# Designing a minibinder against a Kordiimonadales glutathione peroxidase

A tryptophan, the largest of the amino acids, sits in a surface loop of this glutathione peroxidase from Kordiimonadales. The site around it is mostly loops, mixing greasy side chains with polar and positively charged ones. Here we follow an 89-residue helical minibinder as it is mutated against that site. All structures and binding effects are computational estimates, and only experiments could confirm them.

Target sequence: MSAYQFSLSPLTGAAPIRLSDYRGRPVLVINTASKCRFTNQYEGLQALYEKYRQAGLALIGVPSDDFAKQEFALADQIAQFCMVNYGVSFPMAAKAHVAGDAAIPLFKWLAEEGGVNAPPRWNFHKYLIGMDGKLVGFWPSIVGPDNKLITDRIEEELAKVTAPV

Starting binder: GPKEFFSPDLTPEERAGNEAIVDEVIAFSKQMKEEAAKIFEGLTVEEKKKIHKEQLDDLTGGDFADEFDSMVDYIEKNRPEDYDFLFLQ

Predicted structure:
């Protein structure tokens, strides 16, 4: 099974975020929060998106209040916060559960595919979905989005996008 | 200078976040030691702590550089099996 079976409700607007629309592109999926010690990672995530988007990298942020209720209640509050404070321009999903039995299907699948350490333990856990919709890496909250562990893996996947036919 | 990672002034939410961070630090440090066990052979406790701190600083961009000693003290007190693996073995 692959990530392409899943869709997410959008934070703003009506069009669903269909993971199958990202076929052939690596996608970084991040559970986010607006009121967290790590919320400044939005800055690095936006920089990562701007650096690699033309090469094919996609990002999807999934806000959640699962970890200490560190997210706003309303979608408009989340959207305004991200745009005003960090200039976020990559897709954001509607606030969702990302851990435990209430987790949305995408996050249950990520946890199953990645095994013991794949479920998010805190806000700003990161998942890289490869060109074929398979989980190819994940990193905990303490790993910043500009860390070589993440950027090297992204570049490895992007090399597959630009590989000769 | 050194800072307390679990200061008395933390809200319950901040404390829960700092406990989750400690769990992530332990998981990373155990994986690093398992993958590079020979580097740790024959080292003193202080030399092992220095390597773990350097790797954590590299991983986090130094976000916890001033709190590392306090995290280690917390691990020694509250996670003694992990402390033993990371720093005594």
């Amino acid at each position: 099974m692959s990530a392409y079976q899943f869709s997410l409700s959008p934070l703003t607007g009506a069009a669903p975020i269909r993971l199958s629309d990202y076929r052939g592109r690596p996608v970084l999926v991040i559970n986010t929060a607006s009121k967290c010690r790590f919320t400044n990672q939005y800055e690095g995530l936006q920089a990562l998106y701007e650096k690699y988007r033309q090469a094919g990298l996609a990002l999807i942020g999934v806000p959640s209040d699962d970890f200490a209720k560190q997210e706003f209640a309303l979608a408009d509050q989340i959207a305004q916060f991200c745009m005003v404070n960090y200039g976020v321009s990559f897709p954001m999903a509607a606030k969702a559960h990302v851990a435990g039995d209430a987790a949305i299907p995408l996050f249950k699948w990520l946890a199953e595919e990645g095994g013991v350490n794949a479920p998010p333990r805190w806000n700003f856990h990161k998942y890289l979905i490869g060109m074929d919709g398979k989980l190819v890496g994940f990193w905990p909250s303490i790993v910043g989005p500009d860390n070589k562990l993440i950027t090297d893996r992204i570049e490895e996947e992007l090399a597959k996008v630009t590989a000769p036919v | 200078g050194p800072k307390e990672f679990f200061s008395p002034d933390l809200t319950p939410e901040e404390r829960a976040g700092n406990e989750a961070i400690v769990d992530e630090v332990i998981a990373f440090s155990k994986q690093m030691k398992e993958e590079a066990a020979k580097i740790f052979e024959g080292l003193t406790v202080e030399e092992k702590k220095k390597i773990h701190k350097e790797q954590l600083d590299d991983l986090t961009g130094g976000d916890f550089a001033d709190e590392f000693d306090s995290m280690v003290d917390y691990i020694e007190k509250n996670r003694p099996e992990d402390y033993d693996f990371l720093f005594l073995q």

In the starting model, the binder's first helix lies against the target's Ala68, Trp122, Phe38 and the stretch from Pro140 to Ile142. Its second helix meets target Ile142, Val143 and Asn147, and its third reaches Arg37, Phe38 and Ile142. Each round is compared with the parent sequence, the best design up to that point.

## Round 1: A16E

What happens when Ala16, in the binder's first helix, becomes glutamate?

Result: Predicted binding is improved. Alanine only grazes the target's Trp122, whereas Glu16 packs against both Trp122 and Ala68. The longer side chain probably fills space that a methyl group cannot reach. A16E joins the parent sequence.

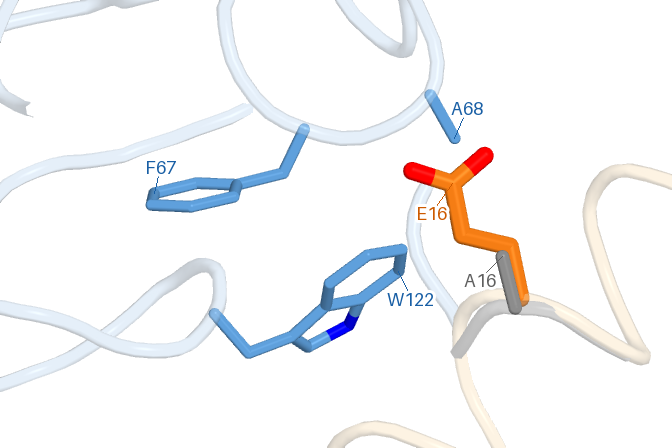
A16E beside target Phe67, Ala68 and Trp122, with the old side chain in gray, the new one in orange and target residues in blue. Only one of the repeated predictions is pictured each time, with dashes for its possible hydrogen bonds; the text goes by what most predictions agree on, which may be fewer bonds.

## Round 2: E16Q

Does it matter if the same position carries neutral glutamine?

Result: Predicted binding is essentially unchanged. Gln16 rests on target Ala68 and Trp122 just as glutamate does, suggesting that reach matters more here than charge. The parent sequence keeps Glu16.

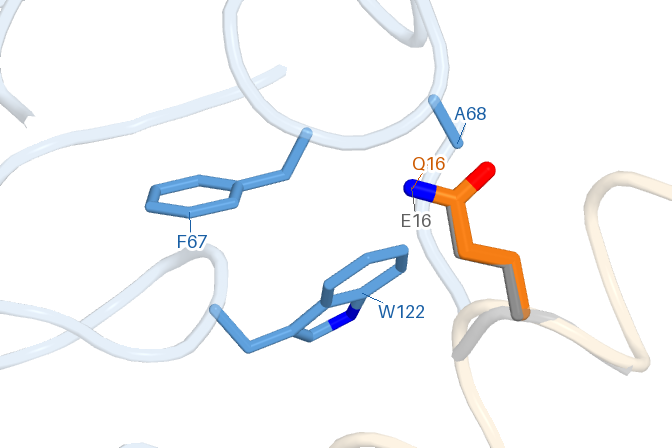
E16Q with target Phe67, Ala68 and Trp122.

## Round 3: L56K

How does lysine fare in place of Leu56, in the binder's second helix?

Result: The variant is far less likely to bind, by the model. Leu56 only brushes the target's Ile142, yet with lysine no reliable binding arrangement emerges. Leucine may support the binder's own helix packing, or a charge may be unwelcome so near a hydrophobic patch. Leu56 stays.

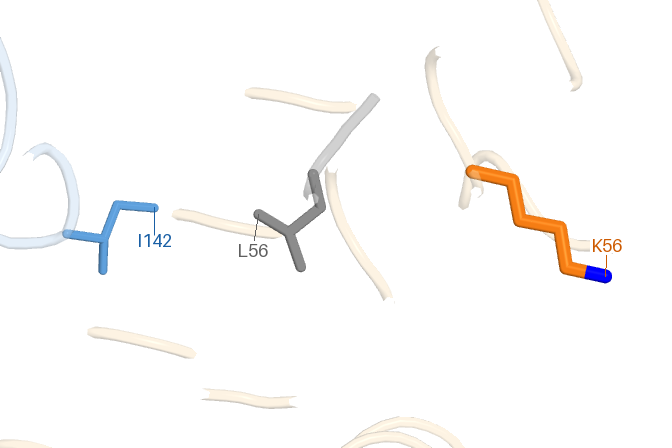
L56K laid onto the earlier design's pose, near target Ile142.

## Round 4: E13R/F64Y

What about arginine in the first helix together with tyrosine in the third?

Result: The pair comes out far behind in the prediction. In the parent sequence, Glu13 leans on target Ala68, while Phe64 lies against Arg37, Phe38 and Ile142. The variant cannot be placed with confidence. Either the charge reversal or the added hydroxyl could be responsible, and both are dropped.

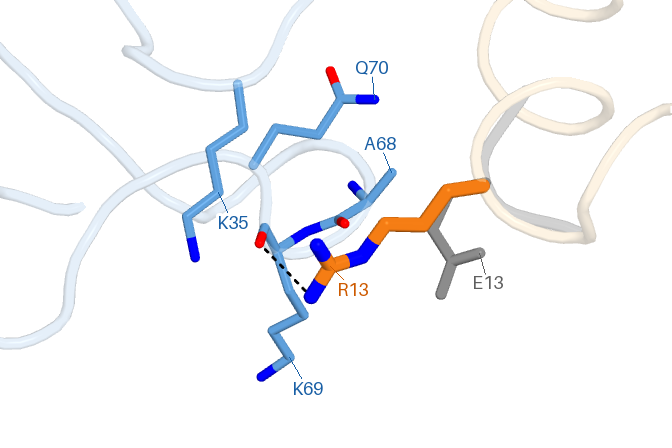
E13R with target Lys35, Ala68, Lys69 and Gln70.

## Round 5: E24Q

What does swapping an acid for an amide do at position 24 of the first helix?

Result: The modelled interaction gets stronger. Like glutamate, Gln24 packs on target Pro140, Ser141 and Ile142, and it hydrogen-bonds to Ser141 and to the backbone of Ser141 and Ile142. Only a contact with Arg121 disappears.

Partly burying a charge is costly, so a neutral amide may offer these hydrogen bonds at a lower price. E24Q is carried forward.

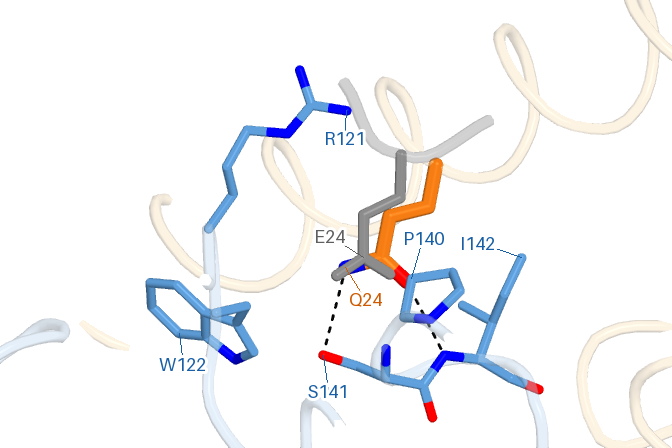
E24Q with target Arg121, Trp122, Pro140, Ser141 and Ile142.

## Round 6: D63L

How does the third helix take leucine in place of Asp63?

Result: The variant is inferior by the score. Aspartate has only a glancing contact with target Arg37, and leucine finds packing on Phe38. Elsewhere, however, binder Leu59 loses its backbone hydrogen bond to target Asn147, and binder Phe64 leaves Ile142. Those losses may outweigh the gain, and Asp63 stays.

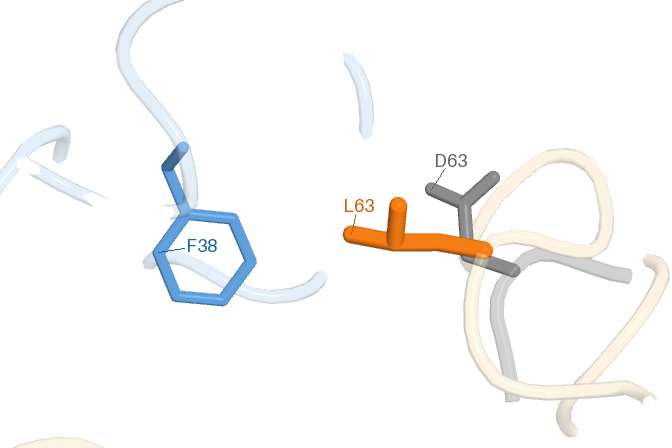
D63L beside target Phe38.

## Round 7: I21G

What follows when Ile21, in the first helix, is cut back to glycine?

Result: Predicted binding is sharply reduced. Ile21 sits against the target's Phe38, and without it the model finds no convincing complex. Glycine both removes a hydrophobic partner for the ring and tends to destabilize helices, so either effect could contribute. Ile21 is kept.

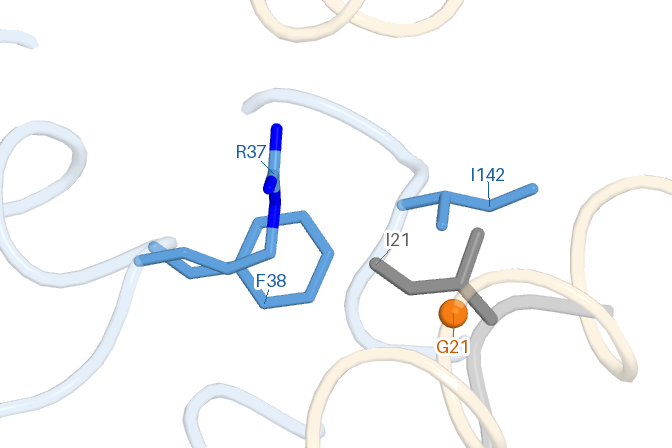
I21G with target Arg37, Phe38 and Ile142.

## Round 8: N18E

How does glutamate compare with asparagine at position 18 of the first helix?

Result: The modelled interaction gets much weaker. Asn18 hardly meets target Arg37, whereas Glu18 forms a salt bridge with it. Binder Ile21 also gains contact with target Trp122, and binder Leu59 makes a backbone hydrogen bond with Gly144.

But binder Glu16 and Ala20 both come off Trp122, and Gln24 loses a hydrogen bond to Ser141. The salt bridge seems to come at the cost of shifting the helix, so the mutation is discarded.

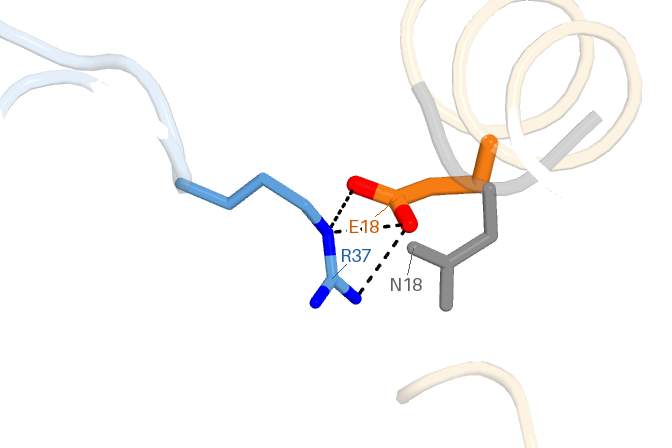
N18E beside target Arg37.

## Round 9: V25L

What if Val25, in the first helix, grows into leucine?

Result: The variant comes out behind in the prediction. Both residues merely skim the target's Ile142, but with leucine the binder's Phe64 no longer packs there. The extra bulk may nudge its neighbors without adding useful contact. Val25 remains.

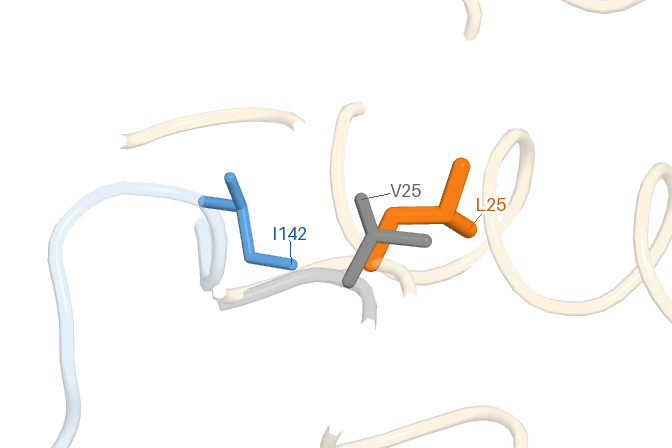
V25L near target Ile142.

## Round 10: D63S

Does a small, neutral serine at position 63 make a difference?

Result: The two designs are about level by the score. Serine, like aspartate, is only just within reach of target Arg37, so the negative charge appears to contribute little. The parent sequence stands.

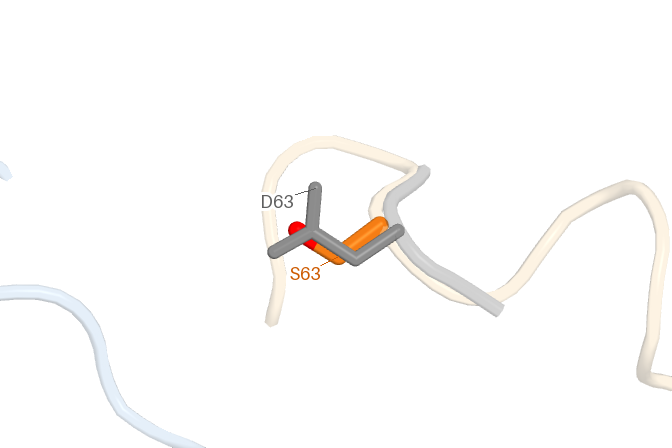
D63S, with no target residue close enough to be drawn.

## Round 11: F64L/E67N

What comes of shrinking two residues of the third helix together?

Result: The variant is less likely to bind, by the model. Leu64 keeps target Phe38 but lacks the phenylalanine's contacts with Arg37 and Ile142. Asn67 offers Arg37 a hydrogen bond where glutamate made a salt bridge.

New hydrogen bonds, from binder Leu59 to target Gly144 and from binder Asp63 to target Asn40, apparently fail to compensate. The blame cannot be divided between the mutations, and neither is kept.

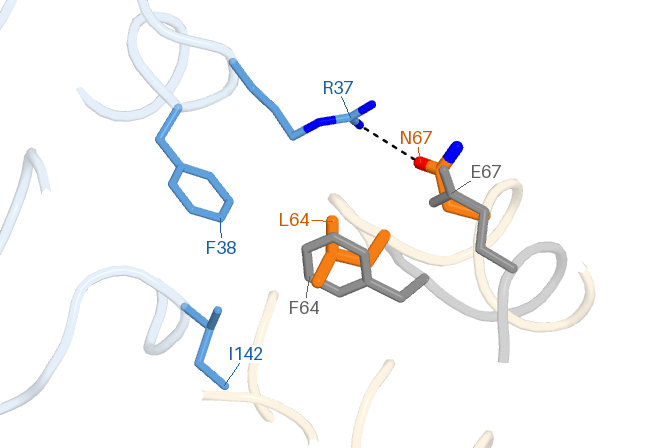
F64L/E67N with target Arg37, Phe38 and Ile142.

## Round 12: M32N/I39L

What do asparagine at 32 and leucine at 39, both in the first helix, do together?

Result: The pair is superior by the score. Neither position holds a steady contact with the target before or after, but the interface rearranges. Binder Asn18 now hydrogen-bonds to target Arg37, and binder Phe28 packs on Leu149. Binder Leu59 gives up Ile142, Val143 and its hydrogen bond to Asn147, pairing its backbone with that of Gly144 instead.

The effect is presumably indirect, perhaps through how the binder's helices settle together, and neither mutation can be credited alone. Both enter the parent sequence.

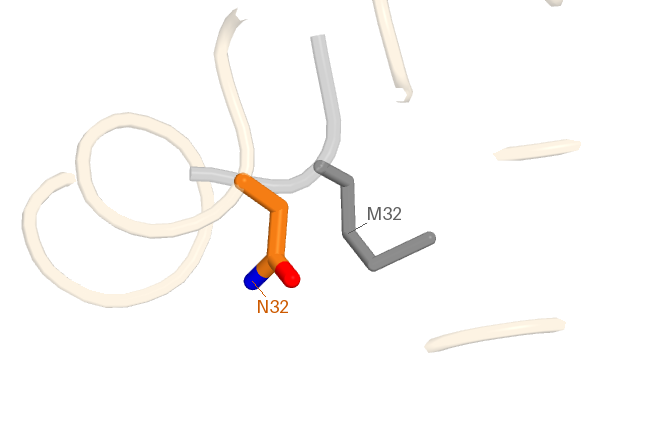
M32N, with no target residue close enough to be drawn.

## Round 13: E41K/D63L

How does this parent respond to lysine at loop position 41 plus leucine at 63?

Result: Predicted binding is about the same. Position 41 makes no lasting target contact with either charge. Leu63 packs on target Phe38, where aspartate only brushed Arg37 and Asn40. Binder Glu16 regains target Ala68, and binder Leu59 regains Ile142 and Val143, but this brings no clear benefit. Neither mutation is adopted.

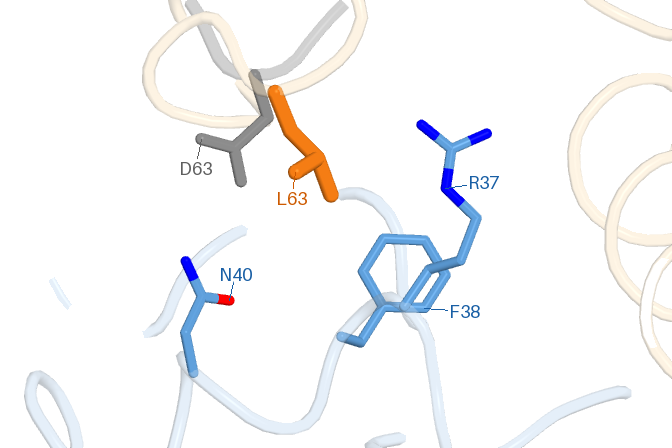
D63L from the E41K/D63L variant, with target Arg37, Phe38 and Asn40.

## Round 14: D63L

And what does D63L do alone on this parent?

Result: It comes out roughly even in the prediction. The same contacts appear as in round 13, so E41K seems to matter little. The penalty of round 6 may be absent because this parent already lacks the two contacts lost there. Asp63 stays.

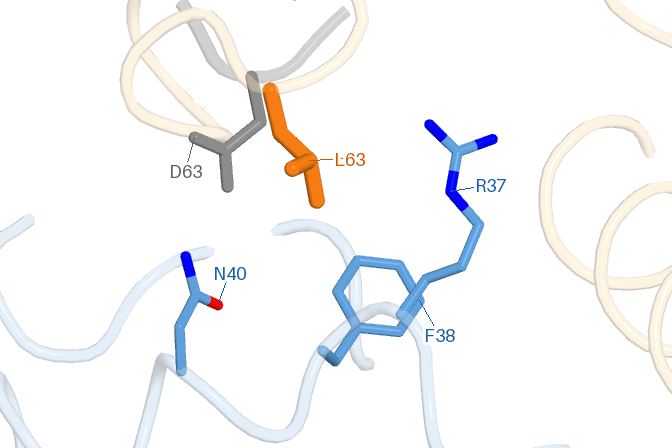
D63L alone, with target Arg37, Phe38 and Asn40.

## Round 15: E19I

What happens when Glu19, in the first helix, becomes hydrophobic isoleucine?

Result: The modelled interaction holds steady. Neither side chain consistently touches the target, which probably explains the indifference. Glu19 is retained.

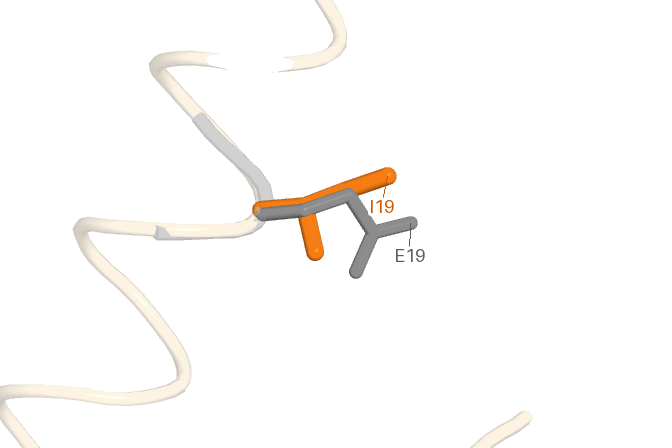
E19I, with no target residue close enough to be drawn.

## The final design: A16E/E24Q/M32N/I39L

The best design is the one from round 12. Its predicted binding is far better than that of the starting binder, and its interface is modelled with confidence.

Final binder: GPKEFFSPDLTPEEREGNEAIVDQVIAFSKQNKEEAAKLFEGLTVEEKKKIHKEQLDDLTGGDFADEFDSMVDYIEKNRPEDYDFLFLQ

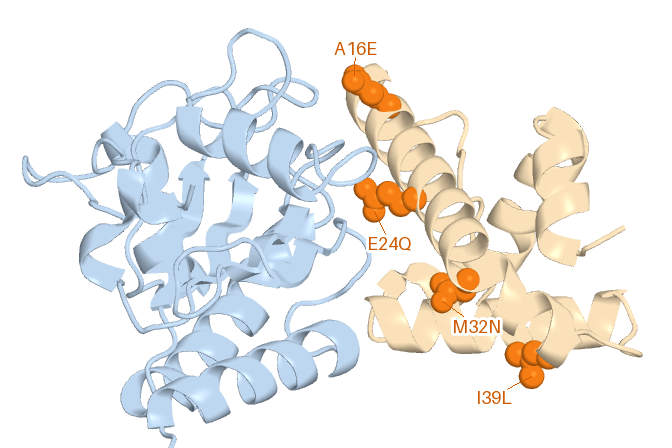
The final complex, with the target in pale blue, the binder in pale orange and side chains that differ from the start as orange spheres.

## What this target wants from a binder

The predictions favor a first helix that lies closely across the site. Target Trp122 is covered by binder Ala20 and a long side chain at 16, either glutamate or glutamine. Target Phe38 is met by hydrophobic Ile21 and aromatic Phe64. At binder position 24, neutral glutamine is preferred for hydrogen bonding to the target's Ser141 and Ile142.

Around that center, the favored design has Asn18 and Glu67 engaging target Arg37, Glu13 on Ala68, Phe28 on Leu149 and Thr60 on Ile142. Binder Asp58 and Leu59 hydrogen-bond to target Asn147 and Gly144, respectively. Away from the interface, Asn32 and Leu39 are favored as a pair, while binder positions 19, 41 and 63 gain nothing from the substitutions tried.

The models argue against glycine at 21, lysine at 56, glutamate at 18 and leucine at 25, and against the pairs E13R/F64Y and F64L/E67N. A new salt bridge or hydrophobic contact is worth judging by what happens to the rest of the predicted interface, especially around the target's Trp122 and Ser141.